# Shaping a minibinder against a bacterial phosphoglycerate mutase

The target was 2,3-bisphosphoglycerate-dependent phosphoglycerate mutase, a glycolytic enzyme, from Gammaproteobacteria. The site spanned several helices, loops near the N-terminus, and the C-terminal tail.

Target sequence: MATIYLLRHGQASFGQHDYDRLSPLGERQALITGEWLAALGKTFKLAGCGTLLRQQQTLTGVHSGMGNADKVPDLTLPGLNELDVDDLVLTANPEYTDRKALDAAIAKMPNPALAFFEAYRTALARWTSGEHDSEYQESWPQFKIRTLDAIQQTASKLGEHDSAVLVSSGGAISAIMLQLLNIPDDEVFNLNQQIHNASITMIKVRRGKLSLHSFNSYAHLEVKGEQKLLTRI

Starting 72-residue minibinder: DDEEEEEILEVAEELEDFFSEHELELMVEAEDAAEDGDGAAPFAGSDSFFSGMAPYGREIKRQLRALERRRR

Predicted structure:
């Protein structure tokens, strides 16, 4: 039996112009996660991530915590990339030519935070409904397929007792979970909102069959006793 | 305006489930840093729901403080 350790990236930066970079806290979360895996005696035949910088930086931090700071990814799996929020919200709201226009309109509403929250939930529900697939650059079924394919590609390279570590994002992990557990697509938001930065989801592989072992484990962060380490942003 | 205040409190209750106080503090710090540049496009290039909420950190925090005052 092989095991895939599927991590969500550490906390992303909310800085001025680069949300695809880890925050200092996110770097710390990744380092702690690597130290935890090393303390458990884990070794990985394969290490991989998608193409997003925050995923790459998380894997680098994990390697550093494991004492392998110079290790590069064995796998680059674009299937582990996050969903495209711009495609979702702009396709659902075609009167806006770009995200700046949409954000400006939301900012003028009486309650911009609620308006944004409802716009995102509505756009996500529309995307997962199956009734508008041809309108999107990437349909929900295409997204589900590529996320699970990334896990299956990794699994195909693992022998008995091998382990892999992969870094992905909350939406992609949620899509994988829906498929492994046969959960309805309209639960994707509820799953995604639970997943902590640098959390560990473990997937078992037996004869090419995938099964869930554990979901969204972050006890390695809790044991530090610093509540600020527990983030989902 | 009692209806407007009630709507604000309802939003605060929904958002309280999504964000801890320390997450909101991080969002406000990021929002403050963004004010020196163009703060109009937090969704541009975003591929995460939570990173898209960064421009609303002060608004969310204000609403949660209002909720706390009502609960006293």
């Amino acid at each position: 039996m092989a095991t895939i350790y599927l991590l969500r990236h550490g906390q992303a930066s909310f800085g001025q112009h680069d949300y695809d970079r880890l925050s200092p806290l996110g770097e710390r979360q990744a380092l702690i996660t690597g130290e935890w895996l090393a303390a458990l005696g884990k070794t990985f035949k394969l290490a991989g991530c998608g193409t997003l910088l925050r995923q790459q930086q998380t894997l680098t931090g994990v390697h550093s915590g494991m004492g392998n700071a110079d290790k590069v990814p064995d796998l680059t799996l674009p299937g582990l990339n996050e969903l495209d929020v711009d495609d979702l919200v702009l396709t659902a709201n075609p009167e806006y030519t770009d995200r700046k226009a949409l954000d400006a309109a939301i900012a003028k509403m009486p309650n911009p935070a609620l308006a944004f929250f409802e716009a995102y939930r509505t756009a996500l529900a529309r995307w997962t409904s199956g009734e508008h697939d041809s309108e999107y650059q990437e349909s929900w079924p295409q997204f589900k397929i590529r996320t699970l394919d990334a896990i299956q590609q990794t699994a195909s390279k693992l022998g008995e007792h091998d382990s892999a570590v992969l870094v992905s994002s909350g939406g992609a992990i949620s899509a994988i979970m829906l498929q492994l557990l046969n959960i309805p697509d309209d639960e994707v938001f509820n799953l995604n909102q639970q997943i902590h930065n640098a959390s560990i989801t473990m997937i078992k592989v037996r004869r090419g069959k995938l099964s869930l072992h554990s979901f969204n484990s972050y006890a390695h962060l809790e044991v530090k006793g610093e509540q600020k380490l527990l983030t989902r942003i | 305006d009692d209806e407007e205040e009630e709507e604000i409190l309802e939003v605060a209750e929904e958002l309280e489930d999504f964000f801890s106080e320390h997450e909101l503090e991080l969002m406000v710090e990021a929002e403050d840093a963004a004010e020196d540049g163009d703060g109009a496009a937090p969704f541009a290039g975003s591929d995460s729901f939570f990173s898209g909420m960064a421009p609303y950190g002060r608004e969310i925090k204000r609403q949660l403080r209002a909720l706390e005052r009502r609960r006293r």

All structures and binding outcomes here were computed, not measured. Each design was made from the parent sequence, meaning the best so far, and compared with it.

## The binder's helices and central loop

The first design combined E23Y+D47E, in helix 2 and the central loop. The starting binder had no reliable placement on the target, so neither old residue had identifiable partners. Evaluating the pair suggested poorer predicted binding, and it was dropped. The variant could not be placed either, leaving no contacts to explain the loss.

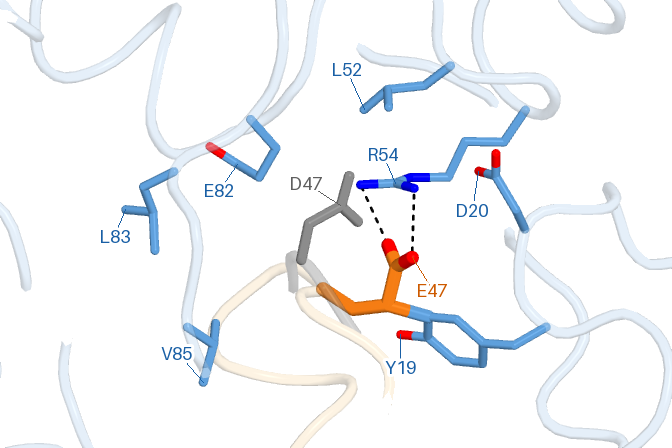
D47E near target residues including Tyr19, Arg54 and Glu82, with the old side chain gray, the new one orange and the target's residues blue. Only one of the repeated predictions is pictured each time, with dashes for its possible hydrogen bonds; the text goes by what most predictions agree on, which may be fewer bonds.

A34V+A41R enlarged alanines in helix 2 and the loop, also without known partners. In this binder, the pair did not appreciably alter predicted binding and was not kept. Val34 grazed target Gly15, and Arg41 brushed target His17 and Asp103, perhaps too lightly to matter.

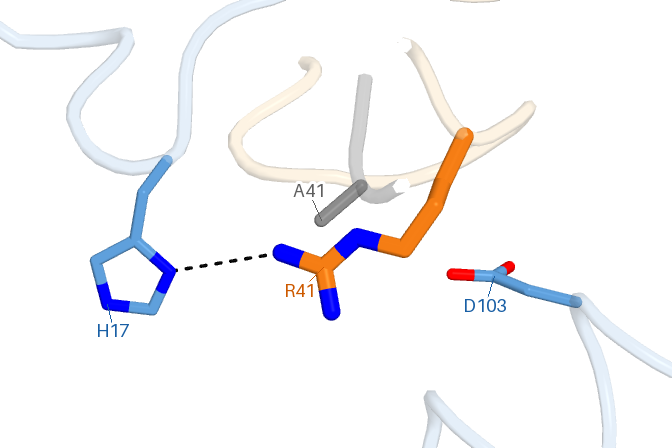
A41R beside target His17 and Asp103, with the old binder overlaid on the new pose.

E7D+M53H shortened an acid in helix 1 and put a polar ring in helix 3 of the still unplaced binder. The variant's predicted binding paralleled that of the parent sequence, which was retained. No dependable binding mode emerged.

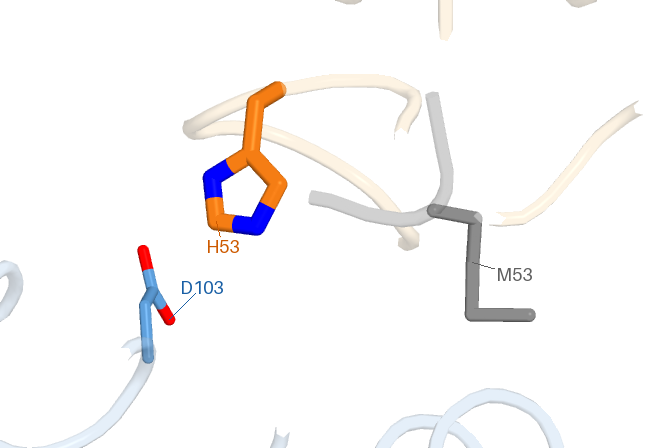
M53H beside target Asp103, with the old binder overlaid on the new pose.

E23K+A40R added positive charge to helix 2 and the loop, again at positions with no assigned contacts. With these installed, the binder was predicted to be inferior, so the starting sequence stayed. Its placement remained uncertain, as did the cause.

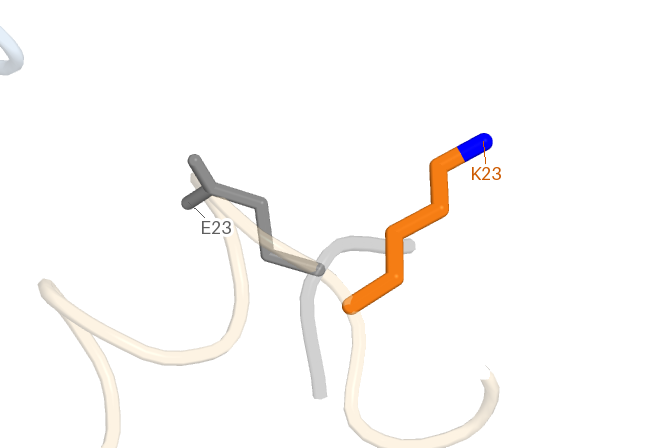
E23K, with the old binder overlaid on the new pose and no target residue near enough to draw.

F18V+A44P+S46G changed helix 1 and the loop, where the old residues had no defined partners. Modelled with the target, this variant was seemingly a stronger binder, and it became the parent sequence. The backbone of Val18 hydrogen-bonded to target Arg232, Pro44 rested against target Tyr19, and Gly46 made backbone hydrogen bonds with target Val85 and Asp86. Glycine's flexibility may have let the loop approach closely, although no single mutation could be credited.

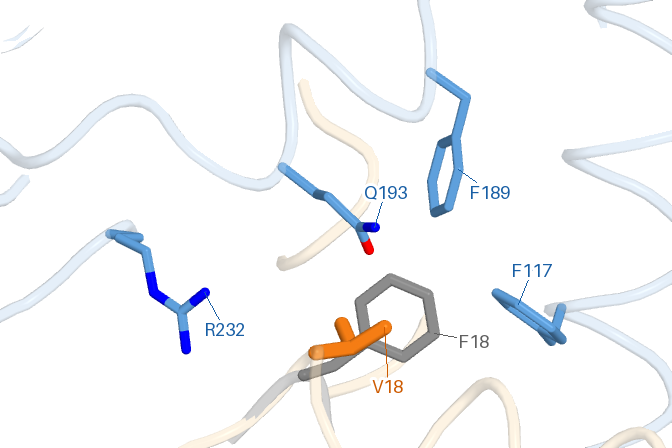
F18V among target Phe117, Phe189, Gln193 and Arg232.

## The target's aromatic helix and C-terminal tail

G45Y+M53W introduced large aromatics. In the loop, Gly45 had skimmed target Asp86 and Arg99, while Met53 in helix 3 had nestled against target Ala113, Phe116 and Phe117. The calculations suggested far poorer binding, and both mutations were rejected. The binder lost its defined placement, possibly because rigid tryptophan could not fit where flexible methionine had, or because tyrosine crowded the loop.

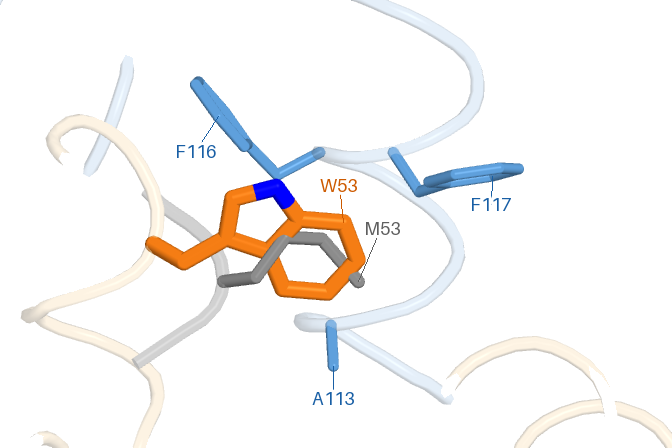
M53W beside target Ala113, Phe116 and Phe117.

H22Y+E23M altered helix 2 opposite the target's tail. His22 had lain against target Lys228 and hydrogen-bonded to its backbone. Glu23 had touched target Ile233 and engaged target Arg232 through a salt bridge and a hydrogen bond to its backbone. In this binder, the pair sharply reduced predicted binding and was discarded. No reliable complex remained. Methionine cannot replace a carboxylate's polar bonds, a plausible cause, though tyrosine's bulk may have contributed.

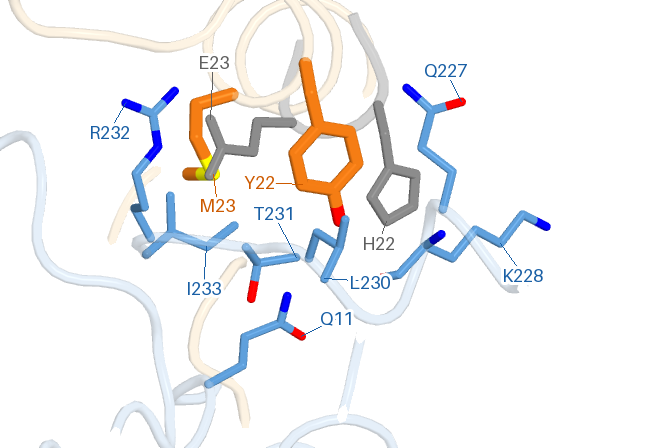
H22Y+E23M overlaid on the earlier pose, near target Lys228, Thr231, Arg232 and Ile233.

L15M+V18K changed helix 1, where Leu15 had contacted target Phe117 and the backbone of Val18 had bonded to target Arg232. The variant's predicted binding fell far below that of the parent sequence, which stayed. The binder again could not be placed with confidence. Lysine may have been repelled by target Arg232, or methionine may have fitted the aromatic surface less well.

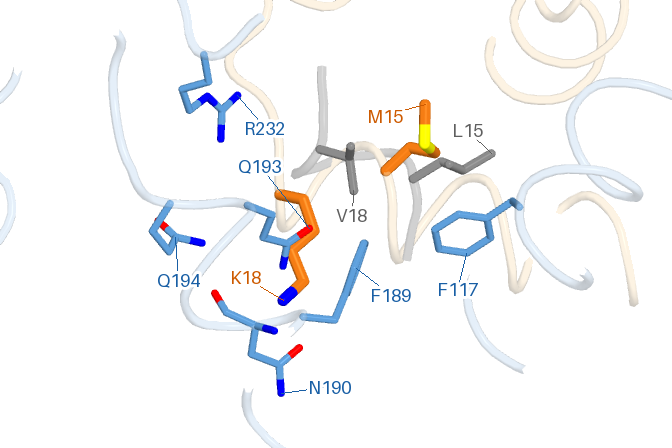
L15M+V18K overlaid on the earlier pose, near target Phe117, Phe189, Gln193 and Arg232.

## The target's N-terminal loop

L26Q+P44A made a helix 2 position polar and restored the loop's original alanine. Leu26 had only grazed target Gln11 and Ile233, while Pro44 had leaned on target Tyr19. With both installed, the binder was predicted to be superior and became the parent sequence.

Gln26 hydrogen-bonded to target Gln11, suggesting that an amide suited this polar neighbor better than a loosely fitting leucine. Ala44 brushed target His17 and Asp103. Binder Phe19 and Met27 gained packing against target Ile233 and Phe14, respectively, while binder Gly46 lost hydrogen bonds to target Val85 and Asp86. Those loop bonds were apparently replaceable.

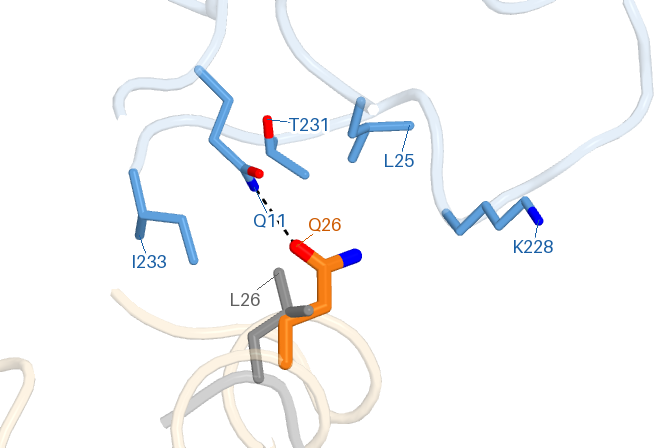
L26Q among target Gln11, Leu25, Lys228, Thr231 and Ile233.

D17G+M27I came next. The backbone of Asp17 in helix 1 had bonded to target Arg232, and Met27 in helix 2 had lain against target Phe14 and Ile233. Evaluation suggested poorer predicted binding, so neither was kept. Ile27 retained both partners, but Gly17 only skimmed target Gln193 and Arg232. Glycine may have loosened the helix and cost the hydrogen bond, although an effect of isoleucine's branching could not be excluded.

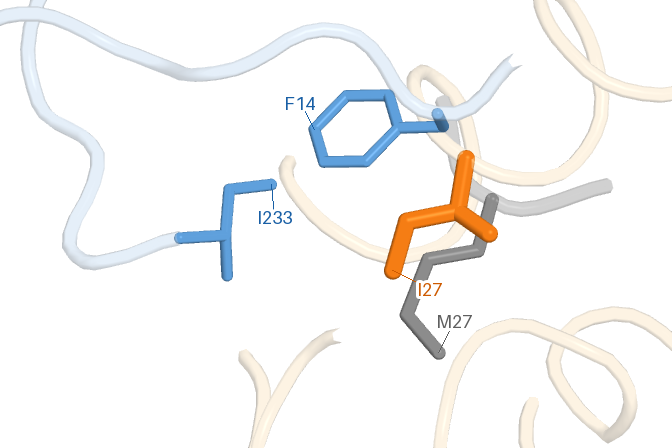
M27I beside target Phe14 and Ile233.

## The target's Asn111 to Arg121 stretch

E7R+Q63N reversed a charge in helix 1 and shortened an amide in helix 4. Glu7 had lacked a consistent partner, while Gln63 had hydrogen-bonded to target Asn111. In this binder, the pair boosted predicted binding and was carried forward.

Arg7 formed a salt bridge with target Glu118, whereas Asn63 had no lasting contact. Putting a complementary charge near that acid probably helped, but the wider interface shifted too. Binder Glu4 bonded to target Asn111, binder Phe49 met target Phe189, and binder Ile60 left target Ala113. Binder Glu23 lost its salt bridge with target Arg232 and gained a bond to the backbone of target Ile233.

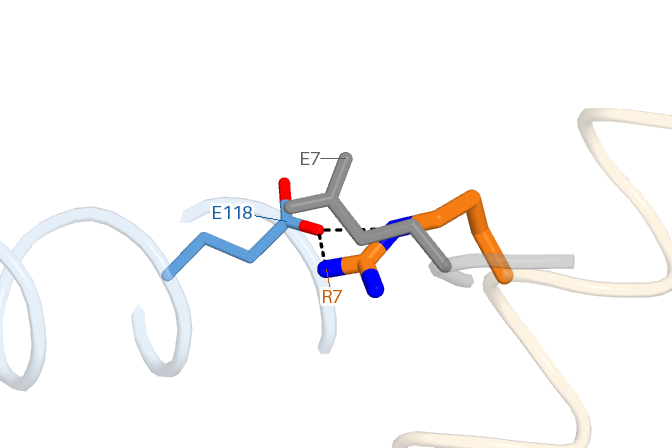
E7R beside target Glu118.

I8L+E14R also changed helix 1. Ile8 had pressed against target Asn111, and Glu14 had touched target Phe117 while pairing with target Arg121. The variant's predicted binding underperformed the parent sequence, and it was set aside.

Leu8 scarcely reached target Asn111. Arg14 paired with target Glu118, and binder Arg7 lost that bridge, suggesting that the arginines competed for the same acid. Binder Val11 moved from target Phe117 to Asn111, and binder Glu4 lost its hydrogen bond. Binder Glu23 regained its salt bridge and Ile60 its packing, apparently without compensating.

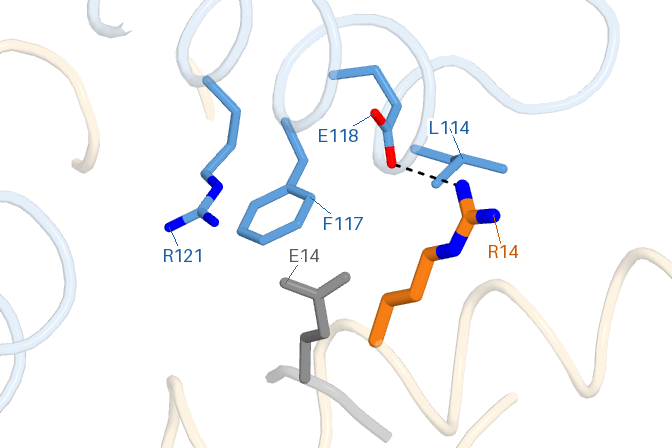
E14R among target Leu114, Phe117, Glu118 and Arg121.

P42A+E59S changed the loop and helix 4. Pro42 had had no regular partner. Glu59 had lain along target Asn111, Pro112 and Ala113, bonding to the backbone of Ala113 and Leu114. Modelled in complex, the variant was seemingly a stronger binder and became the parent sequence.

Ala42 grazed target Gln16. Ser59 kept the packing and backbone bond at target Ala113 and hydrogen-bonded to target Asn111. Binder Ile8 reached target Leu114, while binder Tyr56 met target Ala107 and bonded to the backbone of target Asp103. The smaller serine may have let its neighbors settle closer, though it was never tested alone.

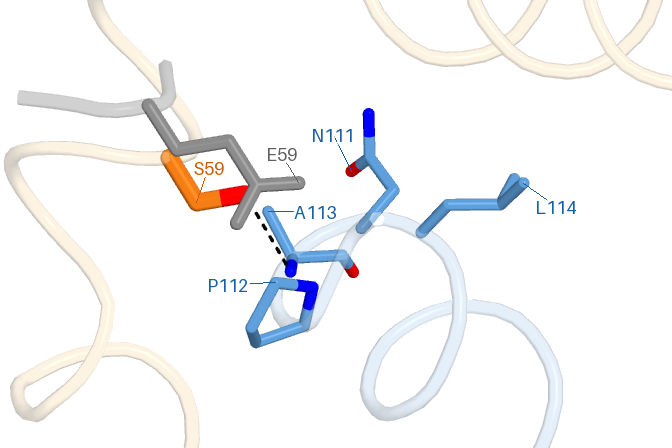
E59S among target Asn111, Pro112, Ala113 and Leu114.

## The binder's central loop and nearby helices

A40E+F43P+R58K altered the loop and helix 4. Of the old residues, only Phe43 had a persistent partner, target Gly15. The calculations suggested essentially unchanged binding, and the parent sequence stayed. None of the new residues engaged the target consistently, so the phenylalanine contact probably contributed little.

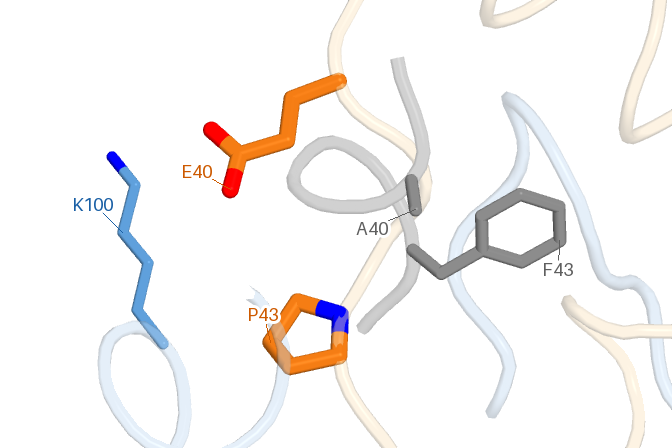
A40E+F43P near target Lys100, with the old binder overlaid on the new pose.

A40E+F43P left Arg58 intact, again replacing the unengaged Ala40 and the ring against target Gly15. In this binder, the pair did not noticeably alter predicted binding and was not adopted. Pro43 brushed target Asp103, and binder Phe19 picked up contact with target Ile233. Comparison with the preceding design suggested that R58K mattered little too.

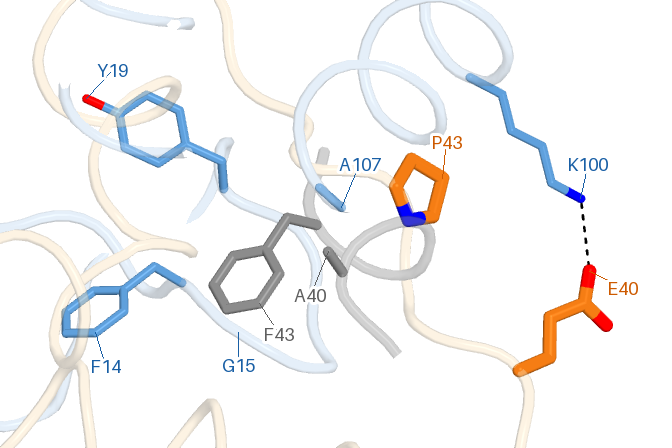
A40E+F43P with target Phe14, Gly15, Tyr19, Lys100 and Ala107.

A44P+S51A changed residues facing target Tyr19, which Ala44 in the loop had rested against and Ser51 in helix 3 had grazed. The variant's predicted binding paralleled the parent sequence, so it was not kept. Ala51 now sat against target Tyr19, Pro44 skimmed target Gly15 and His17, and binder Tyr56 lost its contacts with target Asp103 and Ala107. Gains and losses may have cancelled.

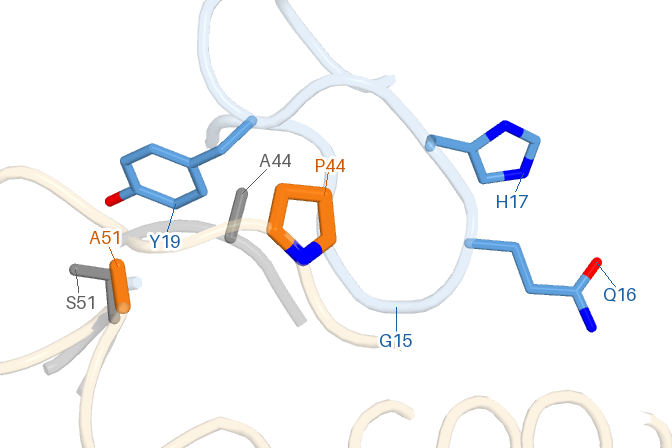
A44P+S51A near target Gly15, Gln16, His17 and Tyr19.

## The interface as a whole

The best design carried E7R+F18V+L26Q+P42A+S46G+E59S+Q63N. It was predicted to bind far better than the start, with a confidently modelled interface.

Final sequence: DDEEEERILEVAEELEDVFSEHELEQMVEAEDAAEDGDGAAAFAGGDSFFSGMAPYGRSIKRNLRALERRRR

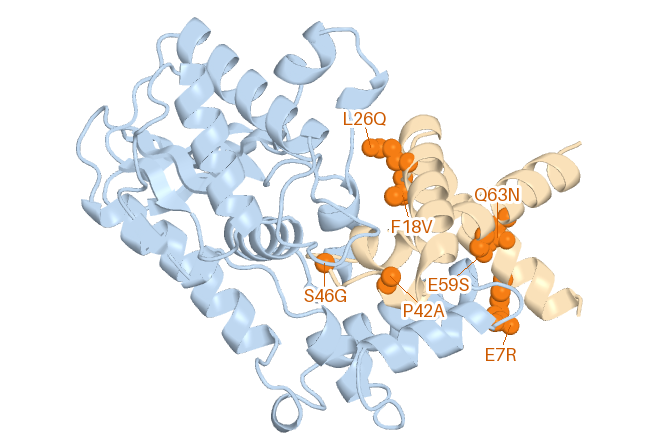
The final complex, with the target pale blue, the binder pale orange and side chains that differ from the start as orange spheres.

The predictions favored hydrophobic coverage of the target's aromatic surfaces. Binder Val11, Leu15, Phe49 and Met53 gathered around target Phe117, and binder Tyr56 lay against target Ile106, Pro112 and Phe116. Binder Met27, Ala30 and Ala54 covered target Phe14, while binder Phe50 reached the tail.

Around this core, they favored matched polar groups: a positive residue at binder position 7 for target Glu118, an acid at 14 for target Arg121, an amide at 26 for target Gln11, and a small hydroxyl at 59 for target Asn111 and Ala113. Binder His22, Glu23 and the backbone of Asp17 held the target's tail. Binder positions 40, 43 and 58 tolerated the substitutions tried.

The predictions disfavored designs with bulky aromatics at binder positions 45 and 53, positive charge at 14 or 18, glycine at 17, or loss of the acid at 23. Each of these came with another mutation, so the individual warnings remain inferences.